# Editing a minibinder against an HxlR family regulator

The target is an HxlR family transcriptional regulator from Prosthecobacter, or possibly one domain of it: MTENRIQCDVEELLRVIAGRWKVVLIRELETGPRRHGQLLRSLTGITQKMLTQRLRELEADGLIQHRDVLEGKVRHVEYSLTEWGVSVKEVVMHLHHWAVAHHENLAGRKRLPLKEMMH

The starting design is a helical minibinder of 77 residues: MLSEKQRKEAKLLLKAIVDEGMEEAPKSNFEVLKELVAKGGAEEMLEILEEVEKEYKEDEEVEKVIEAIKKLIKELQ

Folding the sequences together gives this model.
Amino acid sequence: MTENRIQCDVEELLRVIAGRWKVVLIRELETGPRRHGQLLRSLTGITQKMLTQRLRELEADGLIQHRDVLEGKVRHVEYSLTEWGVSVKEVVMHLHHWAVAHHENLAGRKRLPLKEMMH
Amino acid sequence: MLSEKQRKEAKLLLKAIVDEGMEEAPKSNFEVLKELVAKGGAEEMLEILEEVEKEYKEDEEVEKVIEAIKKLIKELQ
């Protein structure tokens, strides 16, 4: 029926969540909405430019949404997971648990450290 | 001098502008900034901005926005 439209859905999902900070952001939003500044402070090592870019990518892929909140006269933006984002977050959590359970095997493969990969 | 409520509003406002950047922040937030500077003066607003800056780690883009806001506050006095 849909064989001519076959895409590897797993590959597409992996593409959507791939990239530094995306999984971490999805997990950070698990407990509720966050402002940009809250995310910036909680994610050690991220720059404001990188955070802004990742938020735009996640929103473009439909995993998060922003909401204008009016507090008194001040408008500010909050980010939160969409319904789709919540479902993806569940997959991410399963991957996390699997990775933790297999930590020694993953670490034992002697991958290049991130410092050496930042040429 | 700004009231405690107005100081909280100023902090929220300045964080919103820093977070979104000068070009992306809505015009209504800049009108609120103008009103607060008119009520409390530039010196008090600059003091509040310094307090807000401490909540941000060192970041080139944050520093640029902070400097632009300082310039705007001084022009409004």

On the target, one side of the site is mostly helical, with H36, G37, L40, R41, Q48 and K49, plus R35 in a neighboring loop. The other side is mostly strand and runs from E71 to V77.

The binder's first helix spans both, resting L12, L13 and A16 on the strand side while V18 and D19 reach the helical side. Its second helix meets target K73 and R75, and the loop between its third and fourth helices lies against target L40 and Q48.

All structures and binding changes here are computed, and none is measured. Each candidate is made from the best design so far, called the parent sequence, and compared with it.

## D59F

With D59F, the candidate is predicted to bind more weakly. In the binder's loop, D59 lies against target Q48 and hydrogen bonds to its backbone. A phenylalanine side chain cannot make that bond, and it only grazes target L40, R41 and I46. Binder K57 also loses its hold on target L40, and binder A16 leaves target H76, suggesting that the aspartate helps seat more than itself.

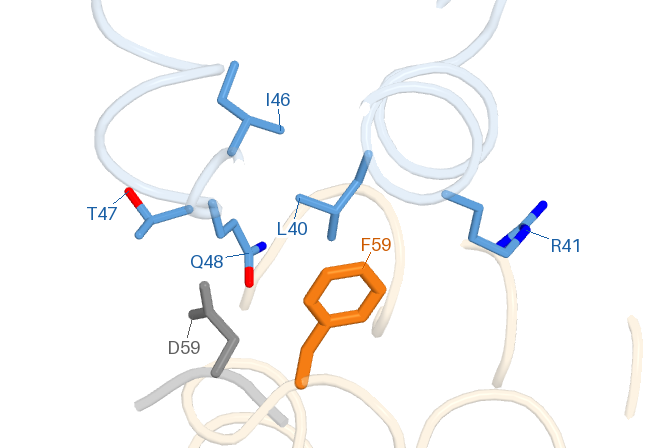
D59F near target L40, R41 and Q48, with the old side chain in gray, the new one in orange and target residues in blue. In every panel, a dashed line is a polar contact in that particular model; the text goes by what most predictions agree on, which may be fewer bonds.

## L14F + V18I + V65T

The combination L14F + V18I + V65T is predicted to bind more tightly and becomes the parent sequence. Binder position 18 keeps its backbone hydrogen bond to target Q48, while positions 14 and 65, in the first and fourth helices, have no lasting target contact before or after. The contacts don't explain the gain, and no one edit can take the credit.

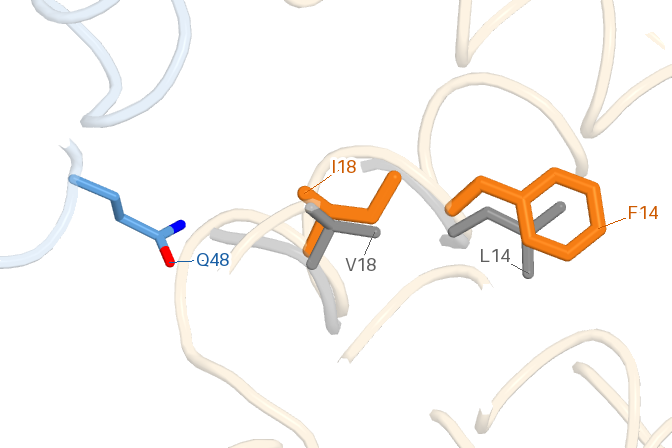
V18I and L14F, shown with target Q48.

## L13S + K15E + N29Y

Predicted binding is much weaker with L13S + K15E + N29Y, and the binder can no longer be placed reliably on the target. In the parent sequence, L13 covers target V74, K15 sits against the similarly charged target R35, and N29 hydrogen bonds to the backbone of target R75. Serine offers less hydrophobic surface and tyrosine is far bulkier than asparagine, so either could outweigh any benefit of a negative charge at 15.

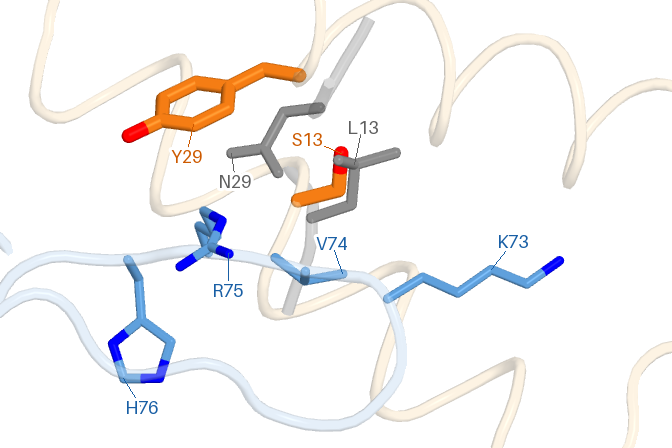
N29Y and L13S beside target K73, V74, R75 and H76.

## L12A + N29E + K57R

The candidate carrying L12A + N29E + K57R is predicted to bind much more weakly, with no trustworthy bound structure. The edits reach separate parts of the interface: binder L12 on target E71 and V74, binder N29 on the backbone of target R75, and binder K57 on the backbone of target L40, L43 and I46. Any of them could be responsible.

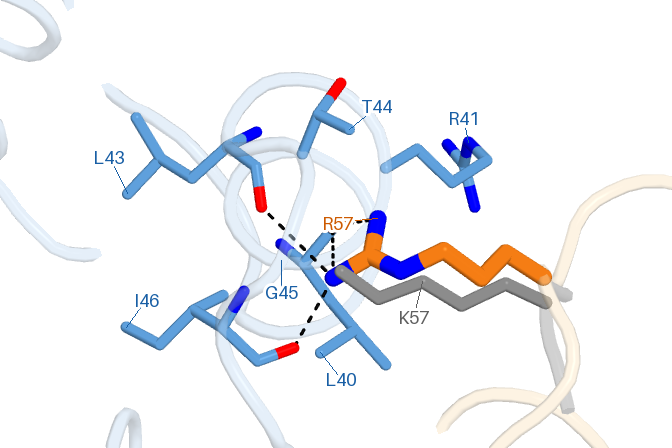
K57R and the target stretch from L40 to I46.

## L12K + I18V + E61H

Together, L12K + I18V + E61H weaken predicted binding. Binder L12 fits against target E71 and V74, whereas lysine only brushes them, despite a charge that might attract the glutamate. Position 18 keeps its backbone bond, and H61 in the binder's fourth helix touches target K49 as well as Q48.

New contacts from binder E20 to target V77 and binder S28 to target R75 do not make up the difference. Lost leucine packing is a plausible cause, though the candidate also reverses part of the earlier improvement.

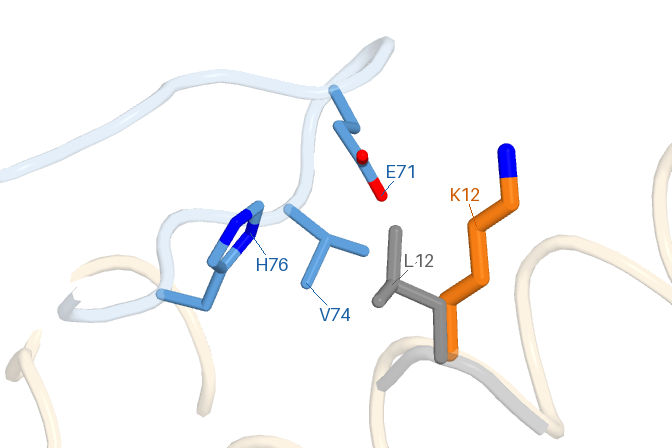
L12K next to target E71, V74 and H76.

## K15M

On its own, K15M is predicted to bind about as tightly as the parent sequence, which stays in place. Binder K15 leans on target R35, bringing positive charges close together. Methionine removes that repulsion but makes no persistent contact, so the two effects may cancel.

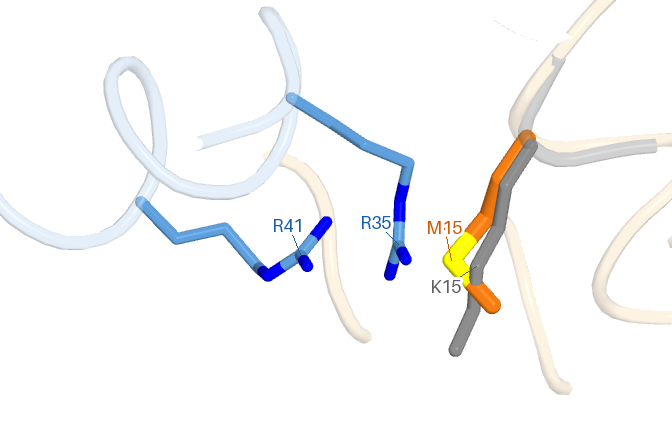
K15M with target R35 and R41.

## E9P + K15G + E55Y

Predicted binding is essentially unchanged by E9P + K15G + E55Y, and the edits are not kept. Position 9, in the binder's first helix, only skims target V74 either way. Glycine at 15 gives up both the packing and the repulsion at target R35. In the third helix, tyrosine reduces the salt bridge between binder E55 and target R41 to a light touch, and binder K57 stops resting on target L40. Proline and glycine usually destabilize helices too, so the contacts leave this tolerance largely unexplained.

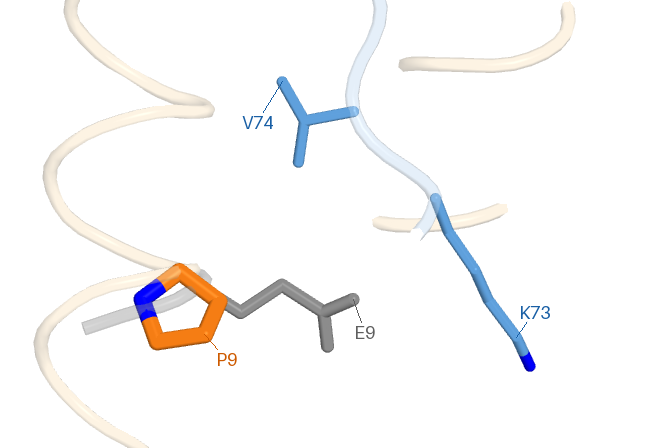
E9P near target K73 and V74.

## V62Y

The V62Y candidate is predicted to bind more weakly. From the binder's fourth helix, valine touches target Q48, and the larger tyrosine reaches target L40 as well. However, binder I18 loses its backbone bond to Q48 and binder Y56 comes off L40. The ring seems to gain its contact by crowding out others.

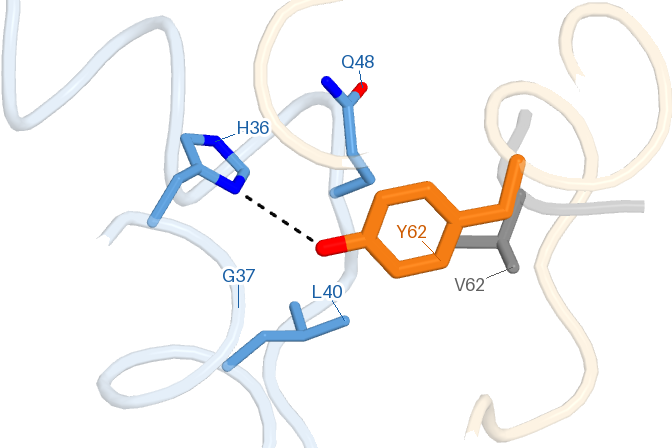
V62Y among target H36, G37, L40 and Q48.

## K57P

With K57P, the design is predicted to bind more tightly, and the edit joins the parent sequence. The lysine hydrogen bonds to the backbone of target L40, L43 and I46. Proline gives up those bonds but stays against L40, while neighboring binder Y56 settles onto target G37.

Proline restricts the backbone, so it may hold this loop in a shape that suits the target. That could be worth more than hydrogen bonds from a long, flexible side chain.

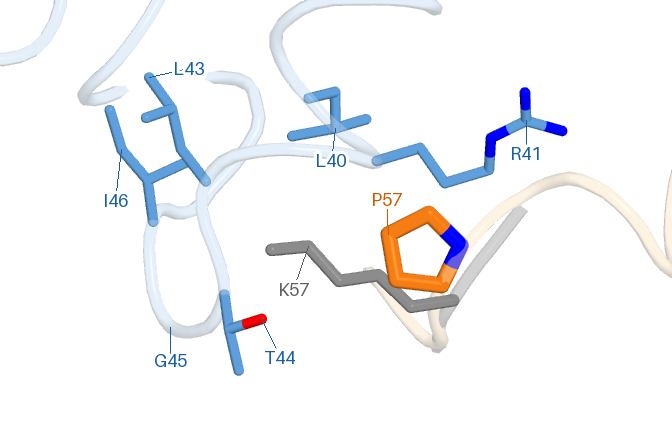
K57P beside target L40, R41, L43 and I46.

## K15I + G41S + P57K

Combining K15I + G41S + P57K makes predicted binding much weaker. Lysine at 57 recovers its bonds to the target backbone, but binder Y56 leaves target G37. Neither I15 nor the loop residue S41 of the binder holds a target contact. The result fits a preference for proline at 57, although the other edits may add to the loss.

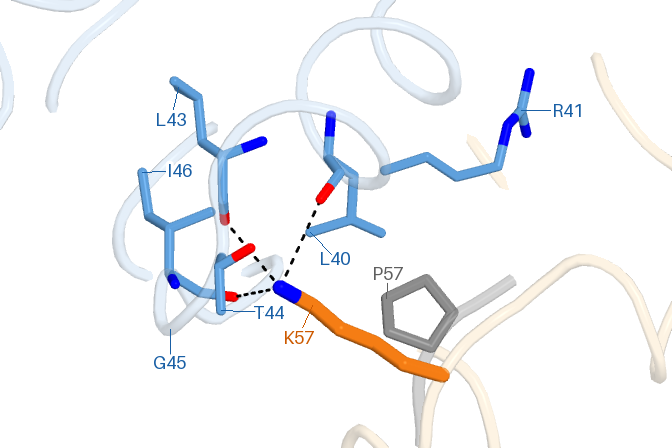
P57K alongside target L40, R41, L43 and I46.

## I18P + P26V + E55A

The set I18P + P26V + E55A is predicted to bind much more weakly. Proline at 18 preserves the backbone bond to target Q48 but may distort the binder's first helix, where A16 loses touch with target H76. In the following loop, valine drops the contact that binder P26 makes with target R75. Alanine at 55 cannot form the salt bridge to target R41. Both sides of the site suffer, and the costs can't be separated.

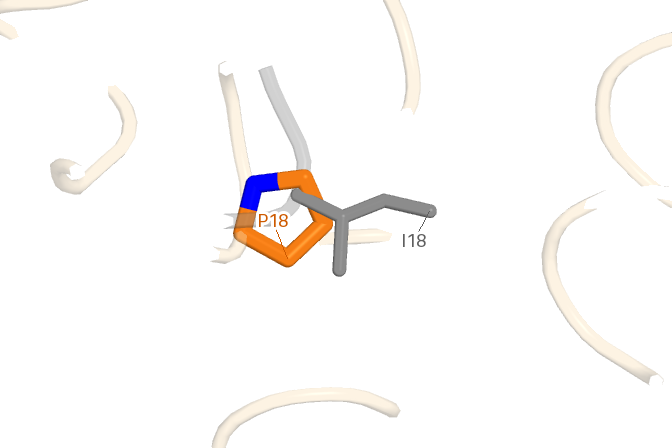
A close view of I18P in the binder.

## K15M + V52A + E58P

The candidate with K15M + V52A + E58P is predicted to bind more tightly and takes over as the parent sequence. This time binder M15 lies against target R35, supplying packing without lysine's repulsion. Binder A52, in the third helix, and P58, in the loop, make no regular target contact, but P57 now reaches target R41.

A second proline may shape the loop further. Since K15M alone makes no difference in an earlier parent sequence, any contribution from it probably depends on the surrounding edits.

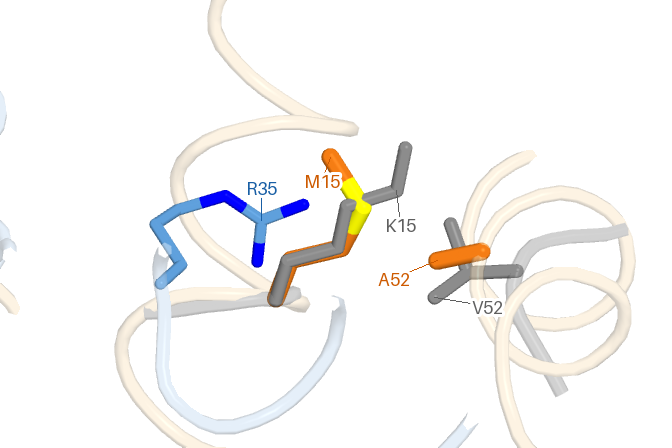
K15M and V52A, shown with target R35.

## N29E

Making N29E alone weakens predicted binding. In the binder's second helix, asparagine hydrogen bonds to the backbone of target R75. Glutamate forms a salt bridge with that arginine instead, and binder P26 loses its contact with it. An exposed charge pair competes with water, and here it appears to be worth less than the backbone bond and packing it replaces.

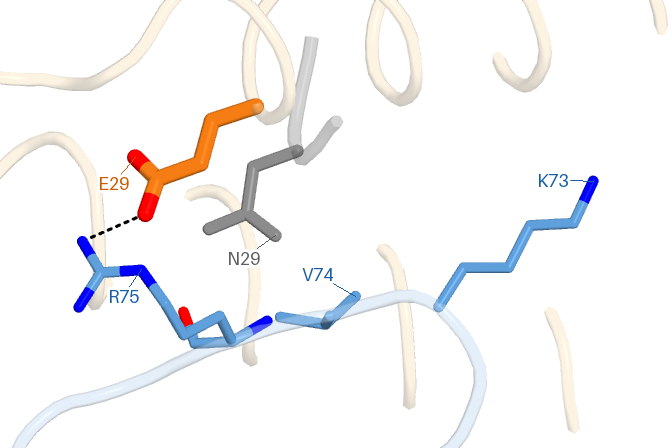
N29E next to target K73, V74 and R75.

## L13W + A16M + D19G

With L13W + A16M + D19G, the binder is predicted to bind much more weakly, and its position on the target becomes uncertain. In the parent sequence, L13 and A16 sit on target V74 and H76, where larger side chains may not fit. Binder D19 pairs with target R35, rests on H36 and hydrogen bonds to the backbone of G37. Glycine has no side chain for those jobs and may also loosen the helix.

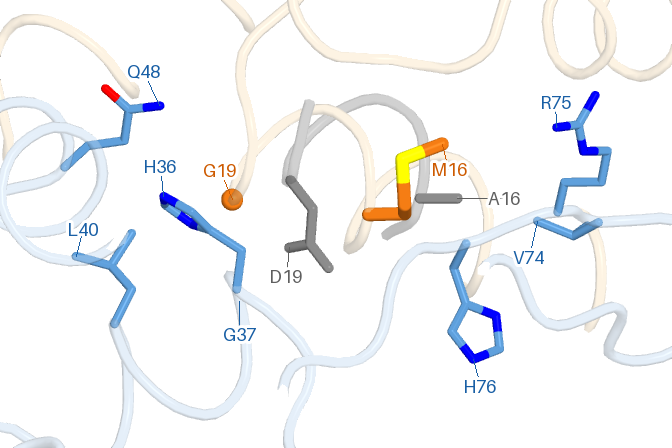
D19G and A16M with target H36, G37, V74 and H76.

## M15S + P57L + D59P

The edits M15S + P57L + D59P give much weaker predicted binding. Serine at 15 loses target R35, leucine at 57 makes only glancing contacts where proline sits on target L40 and R41, and proline at 59 abandons target Q48. Binder L12, E55 and Y56 pick up packing elsewhere, which suggests a shifted fit. Proline evidently offers no guarantee in this loop, and here it replaces a hydrogen-bonding residue.

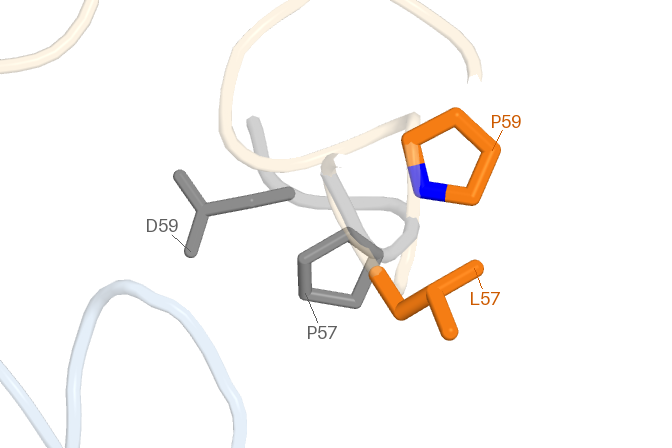
P57L and D59P, with the old binder overlaid on the new pose.

## A16I + I18W + P26E

The A16I + I18W + P26E candidate is predicted to bind much more weakly. Isoleucine at 16 reaches target R35 and V74 in addition to H76, and glutamate at 26 stays against target R75. Tryptophan at 18, however, loses the backbone bond to target Q48.

The binder's first helix rearranges its contacts: L12 leaves target H76, M15 leaves target R35, and D19 trades its salt bridge from target R35 to R41 while gaining a backbone bond to Q48. The added bulk may be pushing the helix out of place.

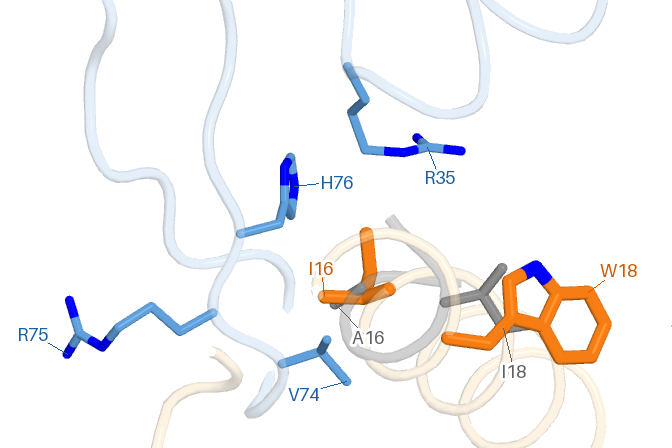
A16I and I18W, shown with target R35, V74, R75 and H76.

## E55I + P57D + V62I

Predicted binding falls sharply with E55I + P57D + V62I. Isoleucine at 55 forfeits the salt bridge to target R41, and aspartate at 57 comes away from target L40 and R41, perhaps because a charge is a poor partner for leucine. Isoleucine at 62 sits more firmly on target Q48, and binder E20 and N29 gain strand contacts. Against that, binder M15 and D19 both release target R35, and binder L12 leaves target H76.

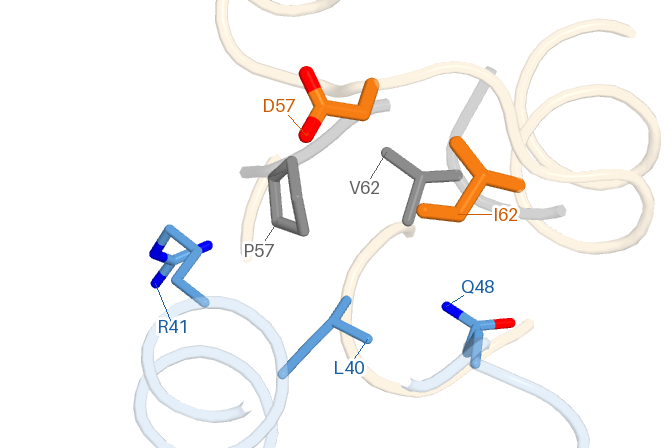
V62I and P57D near target L40, R41 and Q48.

## The resulting design

The best design carries L14F + K15M + V18I + V52A + K57P + E58P + V65T. It has a confidently modelled interface and is predicted to bind much more tightly than the starting design.

Its sequence is: MLSEKQRKEAKLLFMAIIDEGMEEAPKSNFEVLKELVAKGGAEEMLEILEEAEKEYPPDEEVEKTIEAIKKLIKELQ

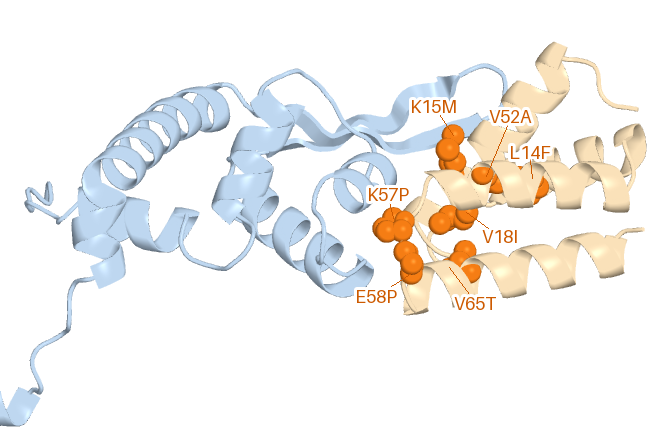
The whole final complex, with the target in pale blue, the binder in pale orange and side chains that differ from the start as orange spheres.

## What this target wants from a binder

Along the target's strand side, the predictions favor moderate hydrophobic packing, with leucines at binder positions 12 and 13 over target V74 and a small alanine at 16 against target H76. Binder P26 and N29 hold target R75, where a backbone hydrogen bond fares better than a salt bridge. Binder V32 and E35 meet target K73, though neither is tested by an edit.

On the helical side, the favored design pairs binder D19, E55 and E61 with target R35, R41 and K49, respectively, although one candidate loses the E55 bridge at no net cost. Binder M15 adds uncharged packing on R35, while D59 and the backbone of I18 secure target Q48. The clearest single gain is proline at binder position 57, against target L40.

The predictions argue against aromatic rings at binder positions 59 and 62 and glutamate at 29. Less directly, because the edits come in groups, they also discourage shrinking or charging the leucines at 12 and 13 and adding bulk at 16 and 18. A new contact tends to be a poor trade here when it displaces those already holding the binder in position.